An arginine sits on a helix of our target, a DUF721 domain-containing protein from Flavobacteriales, offering a charged tip for polar partners and a long stem to pack against. Our starting nanobody was modelled against it.

Here is the target: MNKPDLRGISEILKVFKDPFRDKNAYKLGLVQNAWIEILGNQAFQKVRKFSLKGETLYVKCDSNSLRHELSMQKTRLVNAIQVKLGEEVNISEIILN

And the starting nanobody: QVQLQESGGGLVQPGGSLRLSCAASGLTDSILIMGWFRQAPGKEREFVAMIRLIIGSTDYADSVKGRFTISRDNGKNTVYLQMDSLKPEDTAVYYCAASSRGTGGILRPEDVASWGQGTQVTVSS

Every structure and binding outcome here was predicted by computer rather than measured. Numbering runs sequentially along each chain, without an antibody scheme.

That arginine, target Arg76, formed a salt bridge with Asp29 and a hydrogen bond with the Ile31 backbone, both in the binder's CDR1 loop. From CDR2, Arg52, Ile54, Ile55 and Ser57 gathered around target Leu39, while CDR3 reached target Glu37. I'll call the best design so far the reference, beginning with this one.

## Trial 1

Predicted affinity for the Leu32→Gln, Arg52→Lys and Ile54→Phe variant went down sharply. The original residues had covered target Leu39, Gly40, Arg76, Leu77 and Ala80. The variant could not be placed reliably, so its contacts offered no explanation.

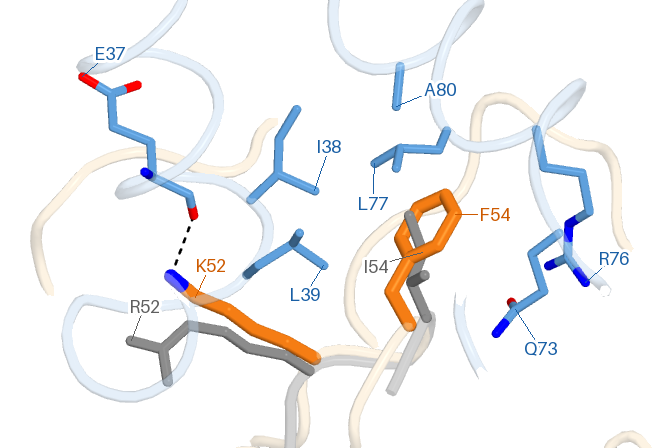
Ile54→Phe and Arg52→Lys near target Leu39 and Arg76, with old side chains gray, new ones orange and target residues blue. Each close-up shows one of several predicted models, with close polar atoms joined by dashes; a bond that most other predictions lack is treated as absent in the text.

## Trial 2

With Ile54→Leu introduced, predicted affinity fell. Leucine kept isoleucine's contacts with target Leu39, Arg76 and Leu77, and added packing against Gln73. The contacts did not explain the loss, though side-chain shape may have mattered.

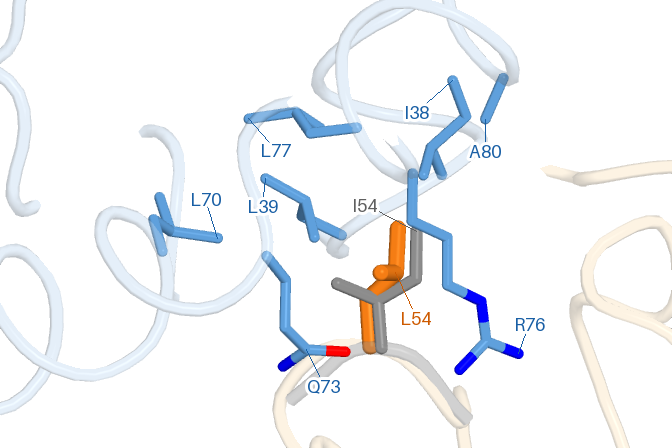
Ile54→Leu among target Leu39, Gln73, Arg76 and Leu77.

## Trial 3

For Ile31→Leu, Leu32→Val and Arg52→Ile, the prediction was far weaker binding than the reference. Binder position 52 kept target Leu39 but lost Gly40, and position 32 traded target Ala80 for Ile38. Binder Ile54 and Ser57 lost their hydrogen bonds, suggesting that CDR2 had been unsettled.

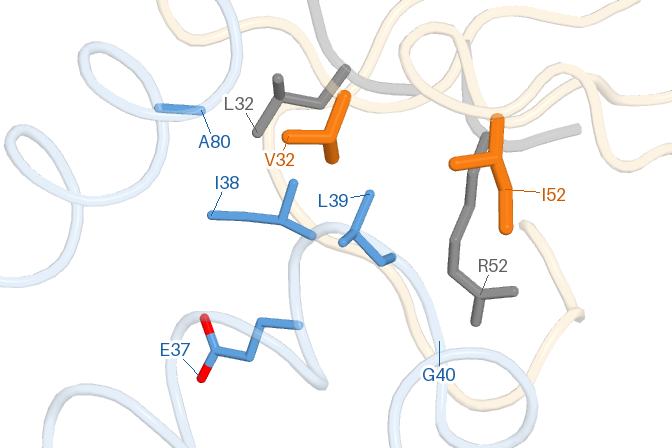
Arg52→Ile and Leu32→Val near target Ile38, Leu39, Gly40 and Ala80.

## Trial 4

Predicted affinity for the Ser57→Glu variant went up. Serine had hydrogen-bonded to the backbone of target Leu39; glutamate reached the backbone of target Asn41, Gln42 and Ala43 and lay against Gly40 and Gln42. A carboxylate suits exposed amides where a helix begins, which probably explains the gain. This became the reference.

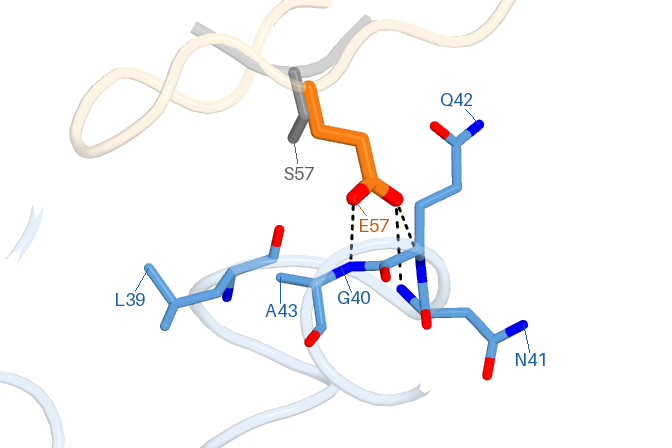
Ser57→Glu beside target Leu39 through Ala43.

## Trial 5

With Ile54→His introduced, computed affinity fell steeply. Histidine gained target Ile38 but stopped packing against Leu39, Gln73 and Leu77, and CDR1 lost its bonds to target Arg76. A polar ring probably suited this leucine-lined patch poorly.

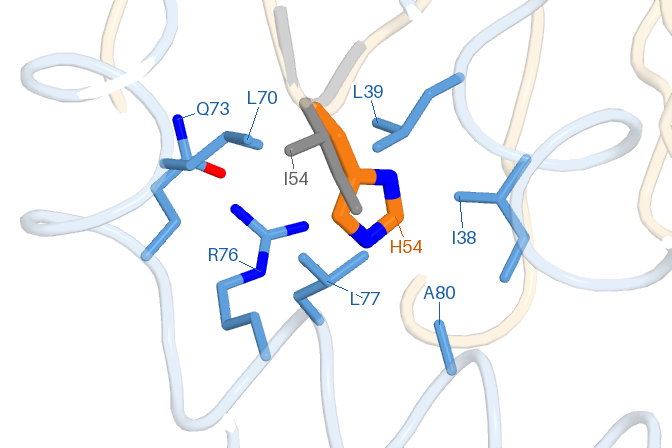
Ile54→His near target Ile38, Leu39 and Leu77.

## Trial 6

For Ile31→Leu, modelled binding was weaker than the reference. The backbone bond to target Arg76 survived, but binder Asp29 stopped resting on that arginine, and binder Leu32 picked up target Ile38. Perhaps this side chain acted indirectly, by shaping CDR1.

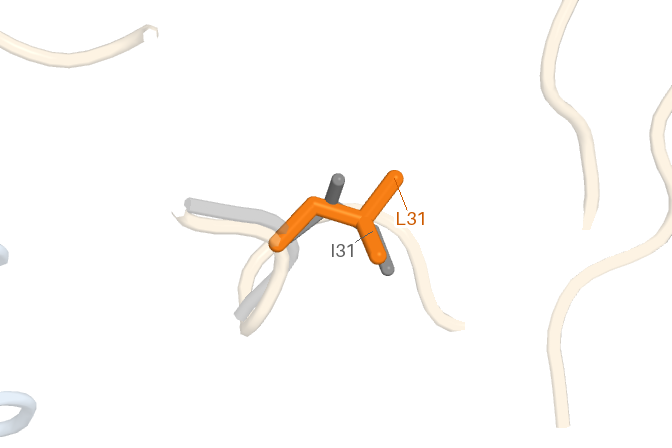
Ile31→Leu, with no target residue close enough to draw.

## Trial 7

Predicted affinity for the Ile31→Val variant stayed about the same, as did the backbone bond to target Arg76. Valine, like isoleucine and unlike leucine, branches next to the backbone, which may have preserved the loop's shape. The reference kept isoleucine.

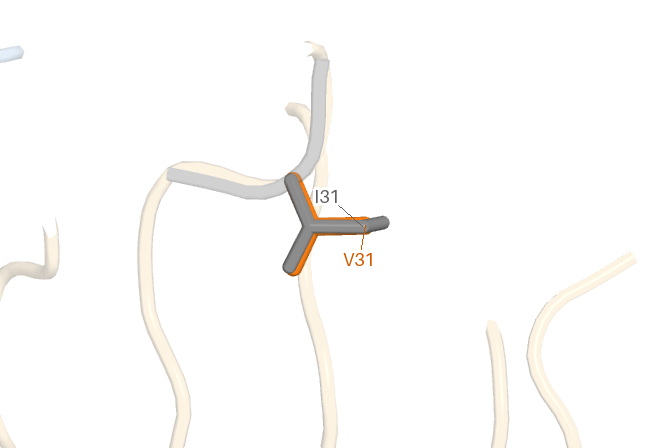
Ile31→Val, with no target residue near enough to show.

## Trial 8

With Asp29→His, Arg52→Ser and Ile54→Pro introduced, expected affinity plunged. All three originals had engaged the target, around Arg76 or Leu39. No dependable complex emerged, and no single change could be blamed.

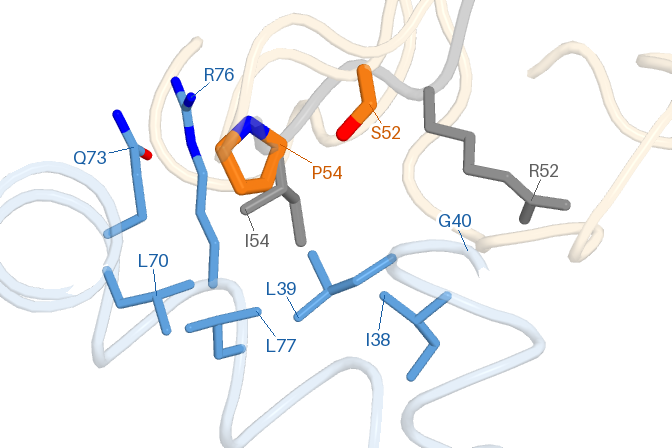
Ile54→Pro and Arg52→Ser near target Leu39, Gly40 and Arg76.

## Trial 9

For Ile54→Phe, Ser99→Ala and Thr103→Arg, predicted binding was much weaker than the reference. Phenylalanine added target Ile38 and Ala80 to isoleucine's contacts, and binder position 99 remained out of steady contact. But binder position 103 lost its backbone bond to target Glu37, as did Asp29 to target Arg76, possibly outweighing the extra packing.

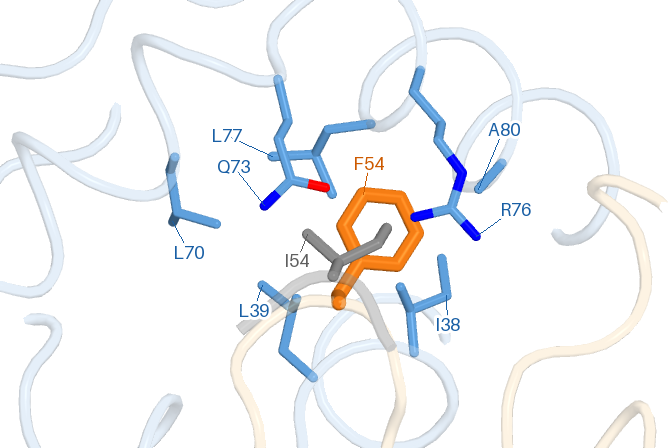
Ile54→Phe among target Ile38, Leu39, Arg76 and Ala80.

## Trial 10

Predicted affinity for the Ile54→Phe, Thr103→Arg and Ile106→Pro variant went down. The aromatic ring again packed broadly, while the proline made no lasting contact. CDR3 exchanged Thr103's backbone bond for others to target Glu37 and Lys84. CDR1 lost its hold on target Arg76, a possible cost.

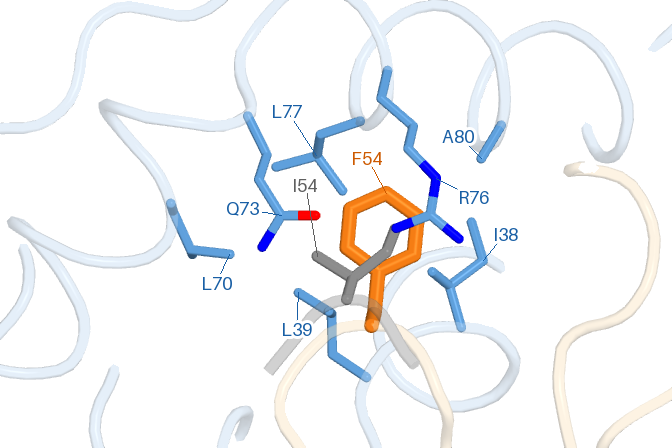
Ile54→Phe near target Ile38, Gln73 and Leu77.

## Trial 11

With Leu32→Glu, Leu53→Gln and Gly104→Val introduced, modelled affinity fell sharply. Valine gained packing against target Ile36 and Glu37, but glutamate only grazed target Ala80, where leucine had rested, and glutamine stayed peripheral. Target Arg76 lost binder Asp29 and found binder Lys76 nearby, so charge repulsion may have contributed.

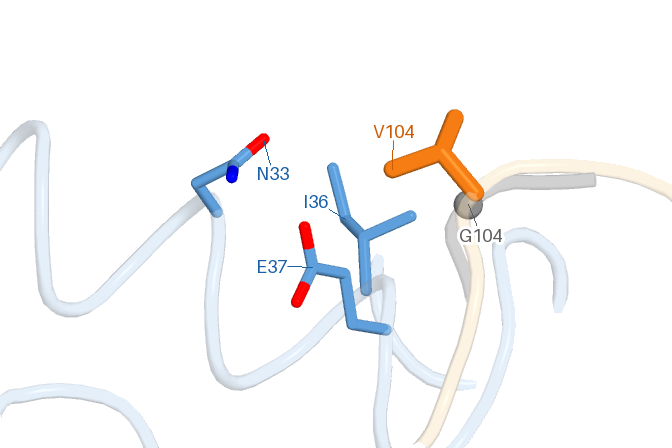
Gly104→Val beside target Asn33, Ile36 and Glu37.

## Trial 12

For Ile54→Phe, Glu57→Ser and Arg101→Gly, the prediction was weaker binding than the reference. Phenylalanine spread as before, and binder position 101 remained marginal. Serine returned to target Leu39, giving up glutamate's hydrogen bonds, which plausibly hurt. Binder Ile55 also lost target Leu70, and Thr103 its bond to target Glu37.

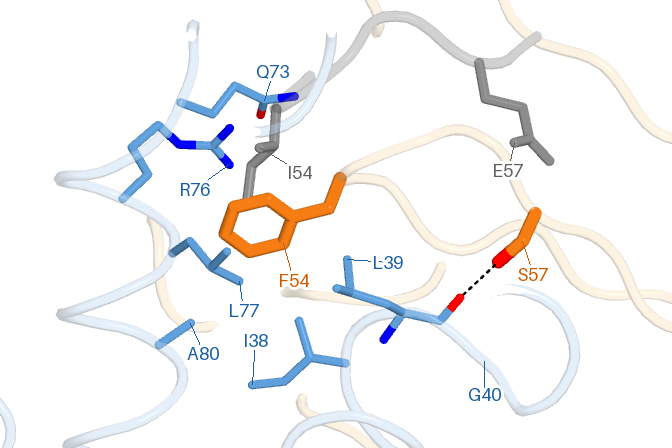
Ile54→Phe and Glu57→Ser near target Leu39, Gly40 and Arg76.

## Trial 13

Predicted affinity for the Leu32→Pro, Ile54→Phe and Arg101→Gly variant went up. Binder position 32 moved from target Ala80 to Ile38, and phenylalanine covered both. The new glycine hardly touched anything, but binder Gly102 and Arg52 gained bonds to the backbone of target Glu37 and Ile38, respectively. These apparently outweighed contacts lost at target Arg76 and Leu39. No change earned the credit alone, and all three entered the reference.

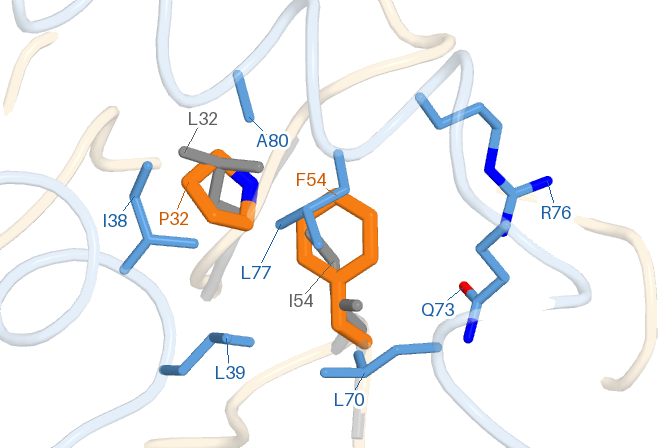
Ile54→Phe and Leu32→Pro near target Ile38 and Ala80.

## Trial 14

With Thr103→Arg introduced, computed affinity held roughly steady. Threonine now only brushed target Ile36, and arginine only brushed target Glu37, so probably neither contributed much. The reference stood.

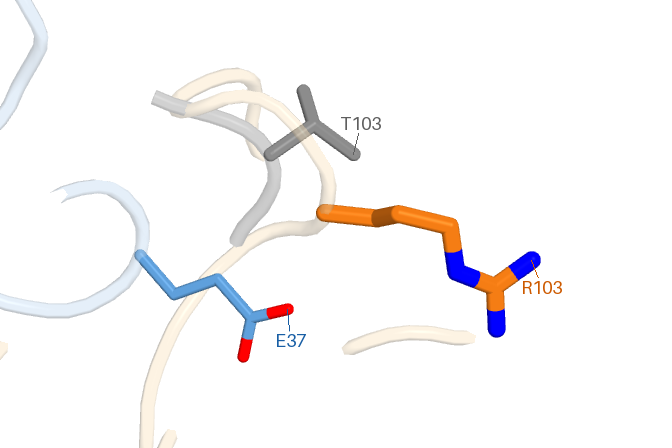
Thr103→Arg beside target Glu37.

## Trial 15

For Ser30→Thr, predicted binding was essentially unchanged from the reference. Both small CDR1 residues lay against target Asn79 and Ala80, so the extra methyl seemed to add little. Serine stayed.

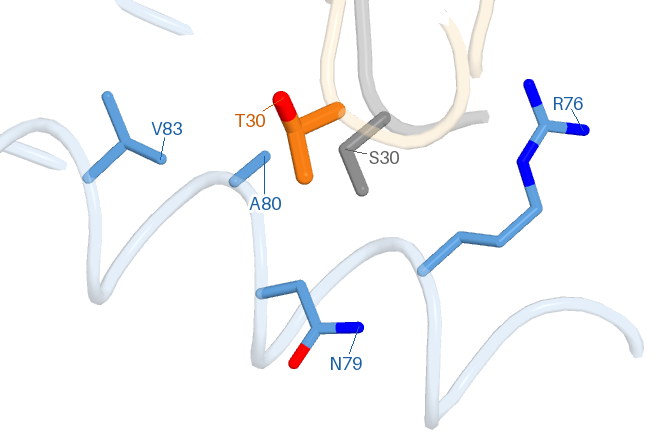
Ser30→Thr near target Asn79, Ala80 and Val83.

## Trial 16

Predicted affinity for the Glu57→Ser, Thr103→Arg and Gly105→Pro variant went up. Arginine now hydrogen-bonded to target Asn33 and lay along Ile36 and Glu37, while binder Ile55 regained target Leu39. Glutamate had already slipped to a glancing contact, so removing it probably cost little. Neither serine nor proline touched the target steadily, though proline may have positioned the arginine by stiffening CDR3. This became the reference.

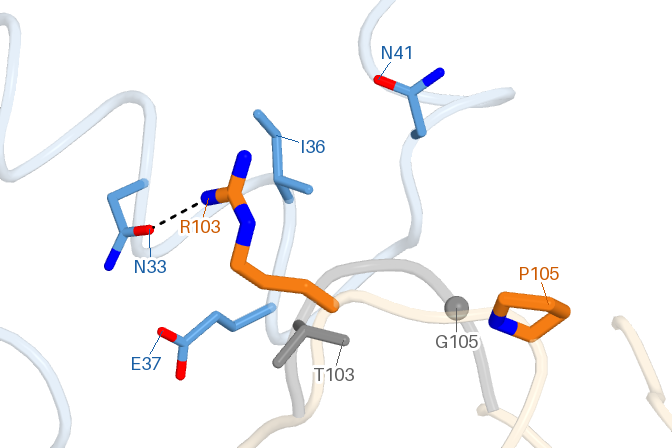
Thr103→Arg and Gly105→Pro near target Asn33, Ile36, Glu37 and Asn41.

## Trial 17

With Ile33→Lys, Ser100→Gln and Gly102→Asn introduced, expected affinity dropped steeply. The first two positions had only skimmed the target, whereas binder Gly102 had bonded backbone to backbone with target Glu37. A side chain might have crowded that approach, but without a reliable pose this remained a guess.

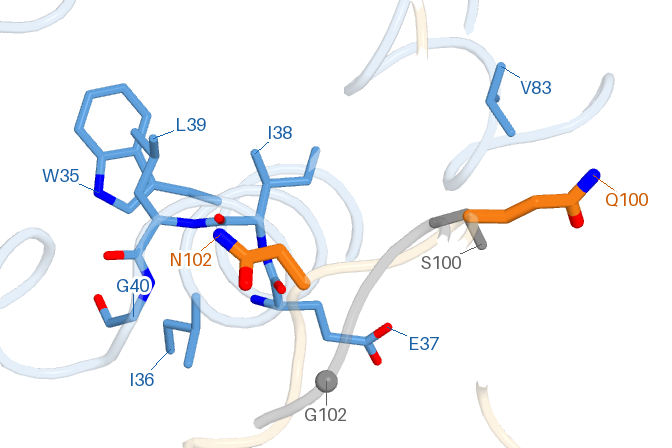
Gly102→Asn and Ser100→Gln, laid onto the earlier design's pose, near target Glu37, Ile38 and Val83.

## Trial 18

For Asp29→Ser, Phe54→Leu and Ile55→Ala, modelled binding was far weaker than the reference. Leucine missed target Ile38 and Ala80, alanine scarcely reached target Leu39, and the backbone bond to target Arg76 passed from binder position 29 to Thr28. The smaller side chains probably left the hydrophobic patch underfilled.

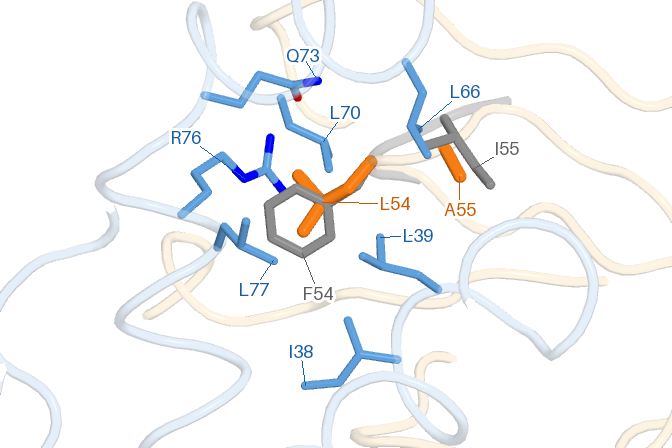
Phe54→Leu and Ile55→Ala among target Ile38, Leu39, Leu66 and Leu77.

## Trial 19

Predicted affinity for the Pro32→Leu, Phe54→Ile and Arg103→Ser variant went down sharply. The binder shifted and recovered several starting contacts, but positions 32 and 54 both left target Ile38, and serine lacked arginine's hold on target Asn33 and Ile36. Together, those losses probably drove the decline.

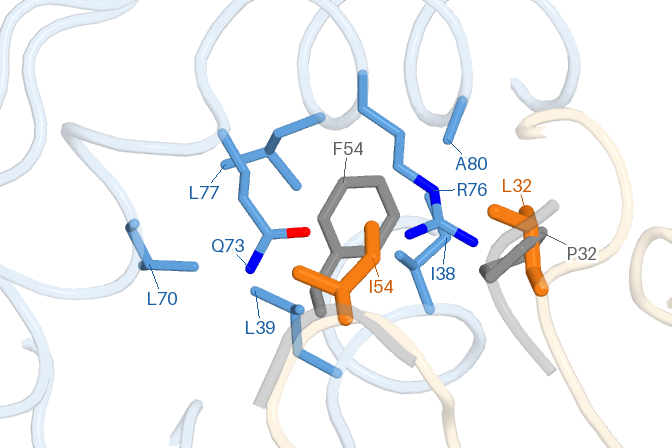
Phe54→Ile and Pro32→Leu near target Ile38, Leu39 and Ala80.

## What the predictions favor

The best design came from trial 16, with a confidently modelled interface and far better predicted binding than the start. It carried Leu32→Pro, Ile54→Phe, Arg101→Gly, Thr103→Arg and Gly105→Pro, with position 57 back to serine.

Here is its sequence: QVQLQESGGGLVQPGGSLRLSCAASGLTDSIPIMGWFRQAPGKEREFVAMIRLFIGSTDYADSVKGRFTISRDNGKNTVYLQMDSLKPEDTAVYYCAASSGGRGPILRPEDVASWGQGTQVTVSS

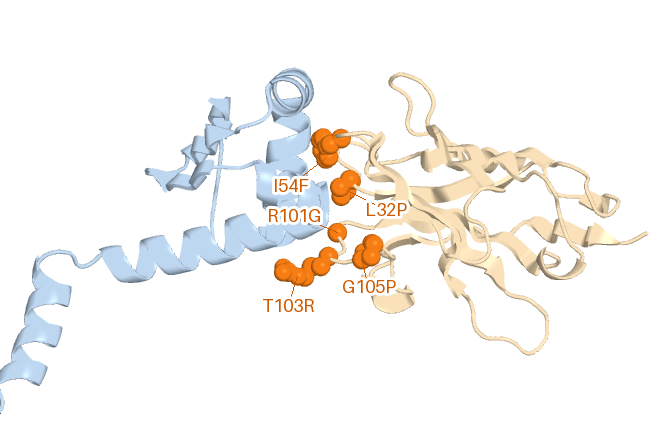
The final complex, with the target pale blue, the binder pale orange and side chains that differ from the start as orange spheres.

So what does this target want? The predictions favor hydrophobic bulk in CDR2: Phe54 spanning target Ile38, Leu39, Arg76, Leu77 and Ala80, with Ile55 beside it. Phenylalanine appeared in improved designs only alongside binder Pro32, which also rested on target Ile38.

Around that core, they favor hydrogen bonds to the target's backbone, from a long Arg52 and a compact Gly102. In CDR1, Asp29's backbone holds target Arg76, and position 30 takes serine or threonine. Two binder choices depend on context: Glu57 helped when it reached the backbone of target Asn41 to Ala43, and Arg103, neutral alone, engaged target Asn33 alongside binder Pro105 and Ser57.

The predictions argue against histidine or leucine at binder position 54 and leucine at 31. Less certainly, because the changes came in groups, they argue against replacing Arg52 or Gly102, shrinking Ile55, or making position 32 polar.